# Designing a minibinder against 3-dehydroquinate dehydratase

This site on 3-dehydroquinate dehydratase poses a problem of mixed chemistry. Greasy side chains, polar loops, charged groups and a stretch of strand lie close together, and a binder must make up for the water it displaces from each polar group it covers. All structures and changes in binding described here come from computer evaluation of predicted interfaces, not from measurement.

Target: MTQVIYVLNGPNLNLLGLREPDIYGHDTLDDIAGRLEDRAQELGLEIDMRQSNHEGHLVDWLHEAQAEGARAVLLNAGAFTHTSVALHDAIKAIRIPVIEVHLSNPHRREEFRHKSYVGMAALGTIAGFGANSYLLALEAVAQL

Starting binder: SKLVEEIRELFAKAFSKEIRERLEKLENPEPFREVFEDFLDGYLTVEILEKNEKYFKDVLTEEEFKVFQEFAEKFKEYNELMEKNGYSNNF

Structure prediction before any mutation:
Amino acid sequence: MTQVIYVLNGPNLNLLGLREPDIYGHDTLDDIAGRLEDRAQELGLEIDMRQSNHEGHLVDWLHEAQAEGARAVLLNAGAFTHTSVALHDAIKAIRIPVIEVHLSNPHRREEFRHKSYVGMAALGTIAGFGANSYLLALEAVAQL
Amino acid sequence: SKLVEEIRELFAKAFSKEIRERLEKLENPEPFREVFEDFLDGYLTVEILEKNEKYFKDVLTEEEFKVFQEFAEKFKEYNELMEKNGYSNNF
């Protein structure tokens, strides 16, 4: 039975896909999903990629991932990264690993972005590599 | 969706390379950086746009500010739609 990686995305990340040269975020979430699926197939894994602007969906999906026996969760919580005790607590409540993912490096941003409630609970963080942050996180969880 | 594509196009137009290079050289580029980087990271909210509207009015030309306002209006429309309908996306 092929193990599944849940890839969960927070608010407004579905708006990615700018075609400007010199701007990161050129890949849509569909593009990122395709790249993850191609690589996951090589690793003997499957991808279940979702996005919501609703905190409750992300919380419920973390619990669902455990209930369905997912191998791991890759979580880019967007703005909820810096505000969501609920996501923090959900991550701690489940027994499967969660990797925090960011397109950019939050430590290069405003001071309040340096604090991550998701990062306080996650197994690890991969940030600052654009779409490759997701692919690197997939490689990491494949080694677990 | 058509609304998502409109938002991408308006954002790219409001924050063209020429505009970004000019705004980055201002004495106070931080409100520009906040909005621009927040959009790209999924952090942008309607509240952040409203907080910074006066800044953009002051630093953009009248024509440039109209494009920024179109972006902000479409972004607000999108967020209201997503809140009302409980939408999620699967890929």
């Amino acid at each position: 039975m092929t193990q599944v990686i849940y890839v969960l995305n927070g608010p407004n990340l579905n708006l990615l896909g700018l075609r400007e040269p010199d701007i990161y975020g050129h890949d849509t979430l569909d593009d990122i999903a395709g790249r993850l699926e191609d690589r996951a197939q090589e690793l003997g894994l499957e991808i279940d990629m979702r996005q919501s602007n609703h905190e409750g969906h992300l919380v419920d999906w973390l619990h669902e991932a455990q209930a369905e026996g997912a191998r791991a969760v890759l979580l880019n919580a967007g703005a909820f990264t810096h505000t969501s005790v609920a996501l923090h607590d959900a991550i701690k409540a489940i027994r499967i690993p969660v990797i925090e993912v960011h397109l950019s490096n939050p430590h290069r941003r405003e001071e309040f972005r340096h604090k991550s409630y998701v990062g306080m609970a996650a197994l690890g963080t991969i940030a600052g590599f654009g779409a490759n942050s997701y692919l690197l996180a997939l490689e990491a969880v494949a080694q677990l | 969706s058509k609304l998502v594509e409109e938002i991408r196009e308006l954002f790219a137009k409001a924050f063209s390379k020429e505009i970004r290079e000019r705004l980055e050289k201002l004495e106070n580029p931080e409100p520009f950086r906040e909005v621009f980087e927040d959009f790209l990271d999924g952090y942008l909210t309607v509240e952040i746009l409203e907080k910074n509207e006066k800044y953009f009015k002051d630093v953009l030309t009248e024509e440039e500010f109209k494009v920024f306002q179109e972006f902000a209006e479409k972004f607000k429309e999108y967020n209201e739609l997503m809140e009302k309908n409980g939408y999620s996306n699967n890929f």

Each variant is built from and compared with the reference, the best design so far. Its swaps carry forward only if it becomes the new reference.

## R8E, L40M and L44H

Q: Binder Arg8 hydrogen-bonds to the target backbone at Asn14, Leu15 and Leu16. Binder Leu40 rests against target Leu18, Ile23 and Tyr24, and binder Leu44 bonds through its backbone to target Asn12. Would R8E, L40M and L44H hurt binding?

A: Yes, they are predicted to hurt badly. No reliable bound arrangement emerges. Glutamate cannot donate arginine's hydrogen bonds, a plausible cause, though any of the swaps may contribute.

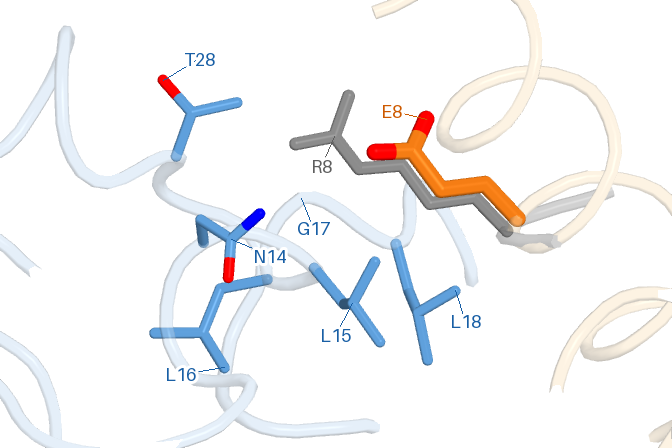
R8E overlaid on the reference pose near target Asn14 to Leu18, with the old side chain gray, the new one orange and target residues blue. Only one of the repeated predictions is pictured each time, with dashes for its possible hydrogen bonds; the description keeps to bonds found in a majority of the models.

## F36A, E83R and N89L

Q: Binder Phe36 contacts target Ile23, binder Glu83 grazes target His54, and binder Asn89 bonds to target Gln51 through backbone and side chain. Does binding survive F36A, E83R and N89L intact?

A: No, it is predicted to weaken. The binder's placement becomes uncertain. Losing an aromatic contact or the amide's hydrogen bond could be responsible.

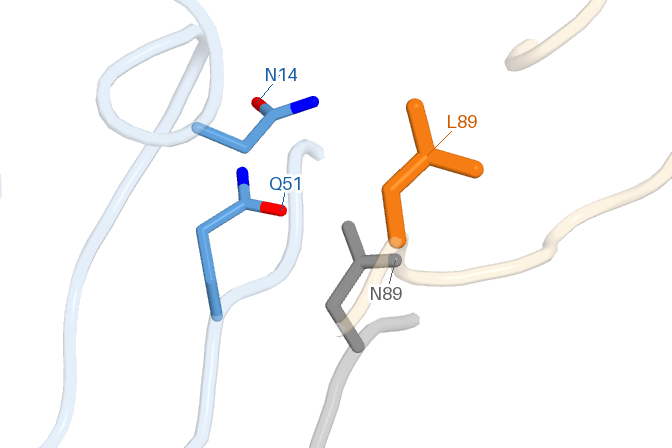
N89L overlaid on the reference pose, beside target Asn14 and Gln51.

## F11Y, L40I and G42Y

Q: Binder Phe11 and Leu40 both lean on target Leu18, while binder Gly42 skims target Pro11, Asn12, Leu13 and Ala79. With F11Y, L40I and G42Y, would the complex be more or less stable?

A: Much less stable, by prediction, with no trustworthy pose. Tyrosine may not fit where glycine sits, but its effect cannot be separated from the other swaps.

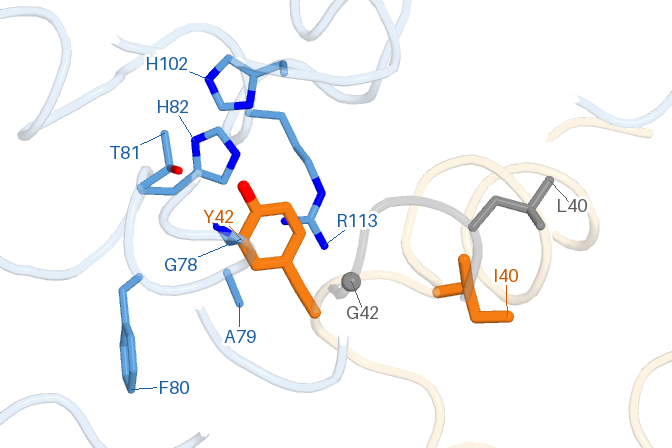
L40I and G42Y overlaid on the reference pose, near target Ala79, His82, His102 and Arg113.

## N90Y

Q: Asn90, in the binder's tail, lightly touches target Met49 and Arg50. Estimate whether N90Y improves, impairs or maintains binding.

A: It likely impairs binding, according to the model. No dependable pose results, so contacts cannot explain why tyrosine fares worse in this sequence.

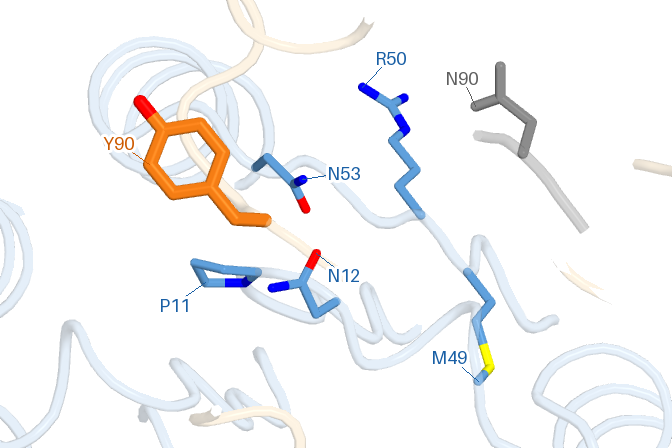
N90Y overlaid on the reference pose, with target residues including Met49 and Arg50.

## E37R

Q: Glu37, on the binder's third helix, forms a salt bridge with target Arg109. What does E37R do to affinity?

A: It lowers predicted affinity sharply, leaving the binding geometry unresolved. The likely reason is that attraction to target Arg109 turns into repulsion.

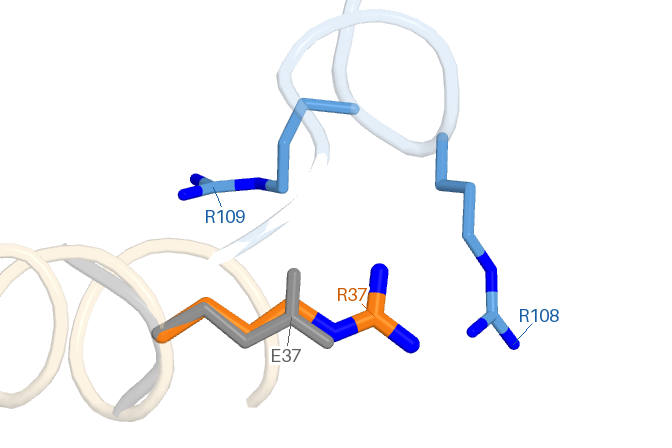
E37R overlaid on the reference pose, beside target Arg108 and Arg109.

## R8P, F39I and G42I

Q: Binder Arg8 bonds to the target backbone, binder Phe39 covers target Leu15 and Leu18, and binder Gly42 lies by target Asn12. Would R8P, F39I and G42I hurt how the binder sticks?

A: Yes, a severe loss is predicted, and the model cannot place the binder with confidence. Proline removes arginine's hydrogen-bond donors and may distort the first helix, while either isoleucine could disturb packing.

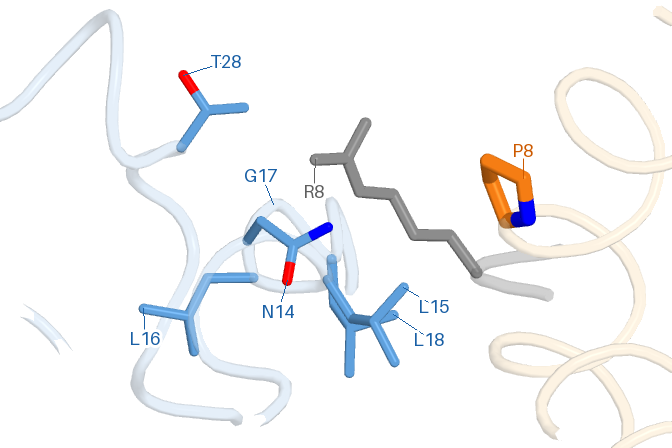
R8P overlaid on the reference pose, near target Asn14 to Leu18.

## G42I

Q: Gly42, in the loop after the binder's third helix, only brushes target Pro11, Asn12, Leu13 and Ala79. Does binding survive G42I alone?

A: No, predicted binding weakens greatly, and no convincing pose remains. The position probably needs glycine's small size or backbone freedom, which would also fit the earlier variant with tyrosine here.

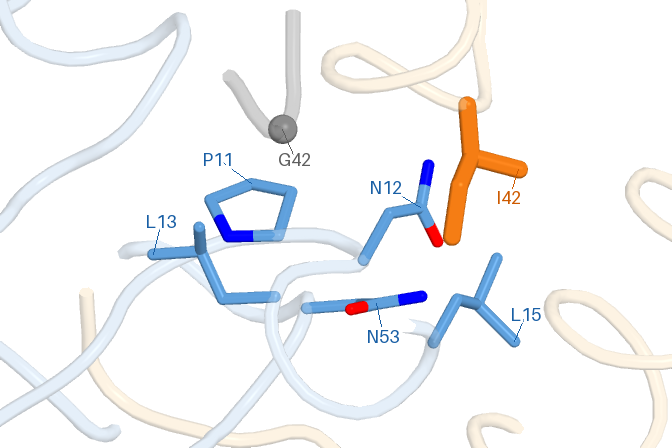
G42I overlaid on the reference pose, near target Pro11, Asn12 and Leu13.

## I7T, F36Y, Y87H and N90Y

Q: Binder Ile7 contacts target Leu15, and binder Phe36 contacts target Ile23. Binder Tyr87 grazes target Ser52, His54 and His57, as binder Asn90 does target Met49 and Arg50. With I7T, F36Y, Y87H and N90Y, would the complex be more or less stable?

A: More stable, the model predicts, and this variant becomes the reference. Binder Tyr90 lies against target Arg50 and Trp61, good partners for an aromatic ring, and binder Tyr78 gains a hydrogen bond to target Asn12. Binder Thr7 and His87 keep their predecessors' contacts, while binder Tyr36 skims target Leu18, Pro21 and Asp22. Since N90Y alone fares worse, any benefit from that ring apparently depends on the accompanying swaps.

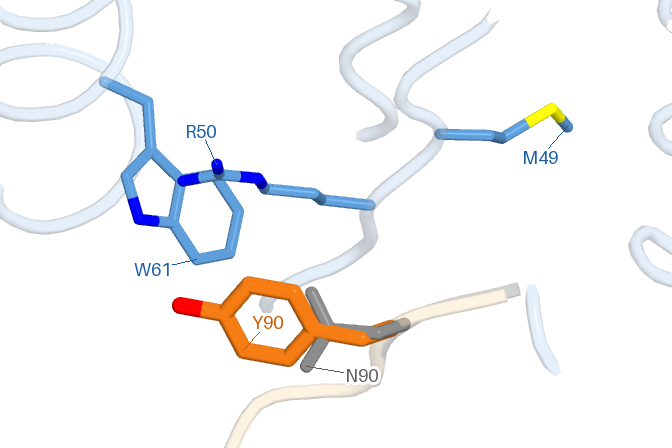
N90Y with target Met49, Arg50 and Trp61.

## E34K, Y36G and E83H

Q: Binder Glu34 sits near the like charge of target Glu110. Binder Tyr36 and Glu83 make glancing contacts around target Leu18 and His54, respectively. Estimate the effect of E34K, Y36G and E83H on binding.

A: They likely impair it, by prediction. Binder Lys34 pairs with target Glu110 but approaches the target's positive Arg109 and Arg113. Binder His83 settles against target His54, and binder Gly36 makes no lasting contact. Losses elsewhere include the salt bridge from binder Arg20 to target Asp22. New repulsion and a helix loosened by glycine may outweigh the gains.

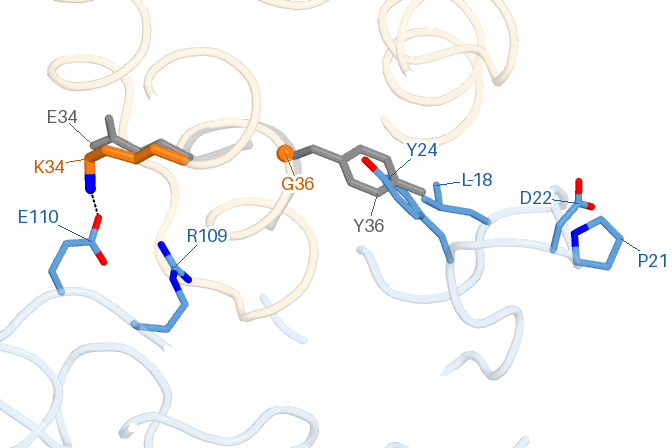
E34K and Y36G with target residues including Leu18, Asp22, Arg109 and Glu110.

## A72V

Q: Ala72, on the binder's fifth helix, has no persistent contact with the target. What does A72V do to affinity?

A: It raises predicted affinity, and the swap joins the reference. Valine also stays clear of the target, and binder Tyr78 loses a hydrogen bond to target Asn53, so the contacts do not explain the gain. Better packing within the binder is one possibility.

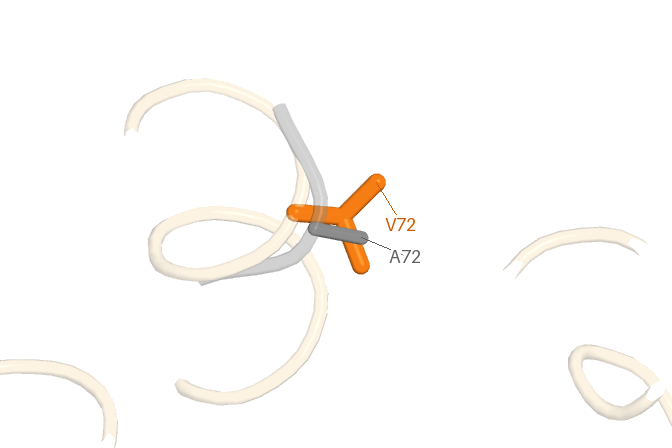
A72V, with no target residue near enough to draw.

## P29A, N79Q and L81E

Q: Binder Pro29 and Leu81 make no regular target contact, and binder Asn79 just reaches target Asn12. Would P29A, N79Q and L81E hurt binding?

A: No, they are predicted to help, and all enter the reference. Binder Gln79 brushes target Asn12 and Asn53, while the other two stay off the interface. Binder Val4 gains contact with target Asn14, and binder Asp38 bridges to target Arg113. All three swaps lie in helices, and alanine and glutamine favor helices more than proline and asparagine do, so a steadier scaffold may be the reason.

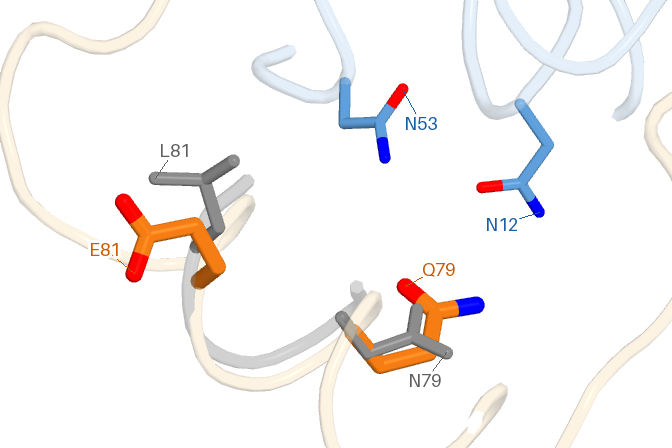
N79Q and L81E with target Asn12 and Asn53.

## F91A

Q: The binder's last residue, Phe91, nestles among target Leu29, Asp30, Met49, Arg50 and Gln51, pairing backbones with Met49. Does binding survive F91A intact?

A: No, it weakens greatly in the model. Binder Ala91 keeps the backbone bond but now touches target Glu37 and Ile47, and other tail contacts rearrange. The ring probably seats the tail in a way that backbone pairing alone cannot.

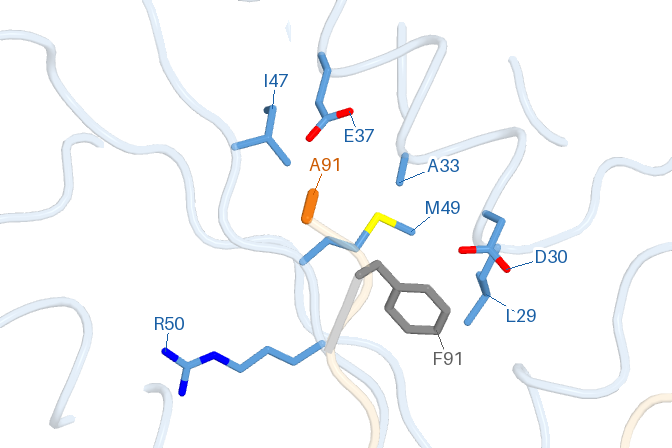
F91A with target residues including Leu29, Glu37, Ile47 and Met49.

## R20I, D38N and F91Q

Q: Binder Arg20 forms a salt bridge with target Asp22, as binder Asp38 does with target Arg109 and Arg113. Binder Phe91 lies against target Leu29 and Met49. With R20I, D38N and F91Q, would the complex be more or less stable?

A: Far less stable, as computed. Binder Ile20 loses touch with the target, binder Asn38 trades salt bridges for hydrogen bonds, and binder Gln91 only grazes target Glu37, Ile47 and Asp48. Losing the ring might suffice, given F91A, and the lost charge pairs may add to the cost.

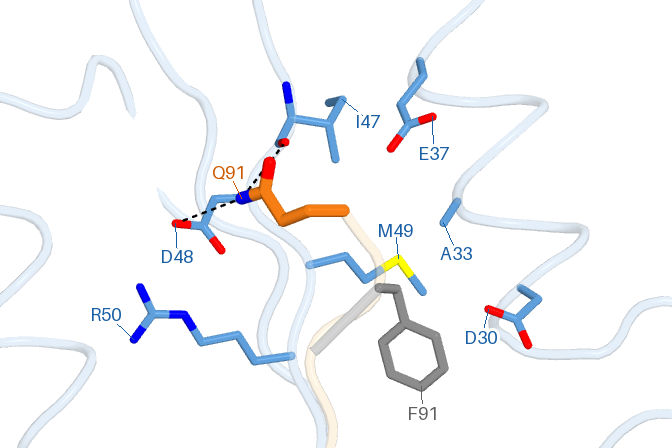
F91Q with target residues including Glu37, Ile47, Asp48 and Met49.

## T7M, H87N and Y90D

Q: Binder Thr7 touches target Leu15, the backbone of binder His87 bonds to target His57, and binder Tyr90 rests on target Arg50 and Trp61. Estimate whether T7M, H87N and Y90D improve, impair or maintain binding.

A: They are expected to impair it severely. No credible pose is found. Aspartate cannot replace tyrosine's broad packing surface, although the other swaps may matter as much.

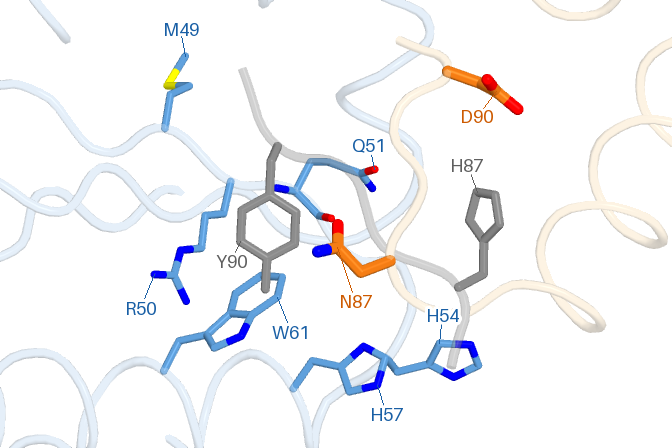
H87N and Y90D with target residues including Arg50, His57 and Trp61.

## D41S, Y78K and E83D

Q: Binder Asp41 hydrogen-bonds to target Tyr24 and Ser104 and pairs with target Arg109. Binder Tyr78 bonds to target Asn12, Asn14 and, in this reference, Asn53 again. Binder Glu83 skims target His54. What do D41S, Y78K and E83D do to affinity?

A: They lower predicted affinity steeply, and the pose becomes uncertain. Serine lacks aspartate's charge and lysine lacks tyrosine's rigid ring, so both polar networks may suffer.

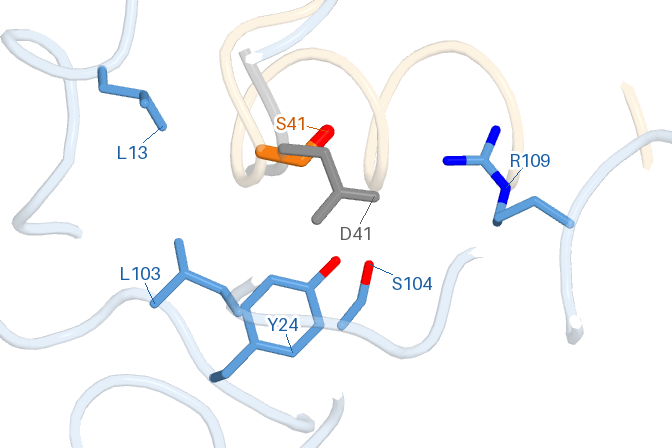
D41S overlaid on the reference pose, near target Tyr24, Ser104 and Arg109.

## R20K, L40Q, Y43E and N89S

Q: Binder Arg20 holds target Glu20 and Asp22, and binder Leu40 meets target Leu18, Ile23 and Tyr24. Binder Tyr43 fits against target Gly78, Ala79, His82 and Arg113, while binder Asn89 bonds to target Gln51. Would R20K, L40Q, Y43E and N89S hurt binding?

A: Yes, a large loss is predicted. Binder Lys20 bonds to target His26 instead, binder Gln40 loses leucine's packing, and binder Ser89 keeps only the backbone pairing. Binder Glu43 gains a salt bridge to target Arg113, which seemingly cannot offset the losses.

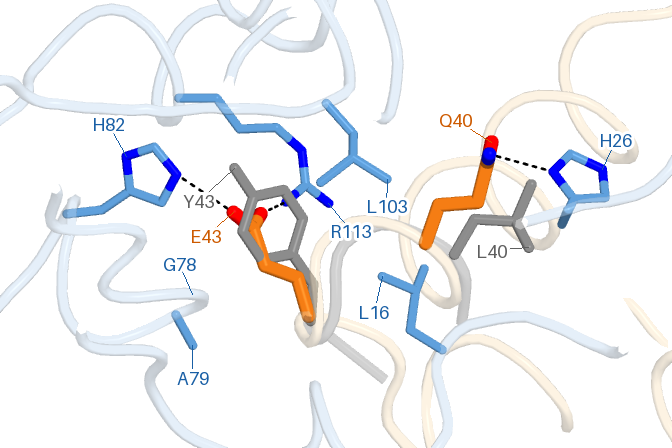
Y43E and L40Q with target residues including His26, Ala79, His82 and Arg113.

## F11V

Q: Phe11, on the binder's first helix, presses against target Leu18. Does binding survive F11V intact?

A: No, modelled binding becomes much weaker. Binder Val11 only brushes target Leu15. Binder Val4 loses its packing, and binder Arg8 its bond to the target backbone at Leu15, suggesting that the large ring helps position the whole helix.

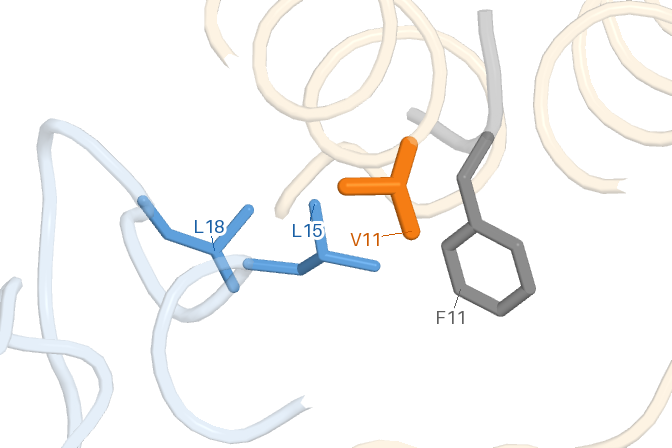
F11V with target Leu15 and Leu18.

## R8K

Q: Binder Arg8 bonds to the backbone of target Asn14, Leu15 and Leu16 and lies along target Gly17 and Leu18. With R8K, would the complex be more or less stable?

A: Much less stable, the model predicts. Binder Lys8 bonds to the target backbone at Leu16 and Gly17 instead, and binder Val4 loses contact with target Asn14. Charge is conserved, so arginine's flat, branched array of hydrogen-bond donors is probably what matters.

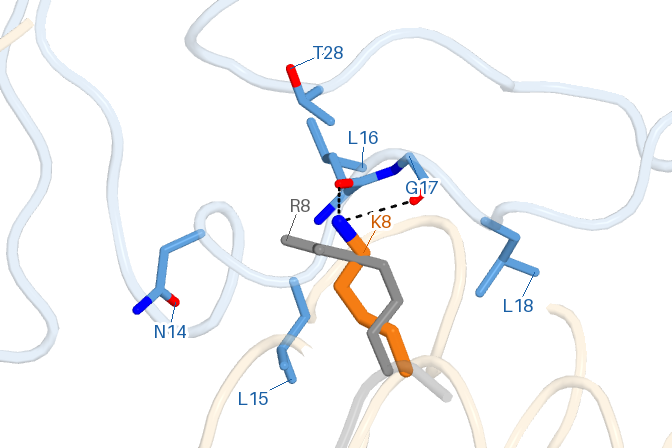
R8K with target Asn14 to Leu18 and Thr28.

## The final design

The best design carries I7T, P29A, F36Y, A72V, N79Q, L81E, Y87H and N90Y, and is predicted to bind far better than the start.

Final binder: SKLVEETRELFAKAFSKEIRERLEKLENAEPFREVYEDFLDGYLTVEILEKNEKYFKDVLTEEEFKVFQEFVEKFKEYQEEMEKNGHSNYF

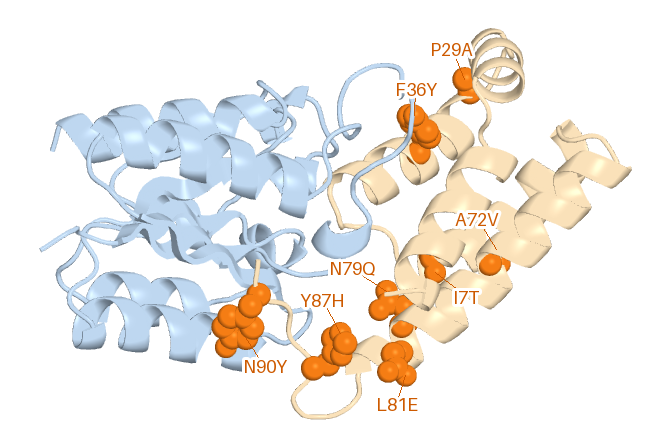
The final complex, with the target pale blue, the binder pale orange and side chains that differ from the start as orange spheres.

## What this target wants

Single swaps give the clearest guidance. The predictions favor a binder with Arg8 donating hydrogen bonds to the target backbone, Phe11 covering target Leu18, acidic Glu37 facing target Arg109, tiny Gly42 near target Asn12, and Phe91 seated by target Leu29 and Met49.

Grouped swaps suggest, less firmly, keeping the binder's hydrophobic Phe39 and Leu40, acidic Asp38 and Asp41, and hydrogen-bonding Tyr43, Tyr78 and Asn89. Binder Tyr90 is favored only alongside other swaps, and binder Val72 is favored despite lying off the interface.

The predictions argue against adding positive charge opposite the target's Arg109 and Arg113, enlarging binder Gly42, shrinking binder Phe11 or Phe91, or treating lysine as a substitute for binder Arg8.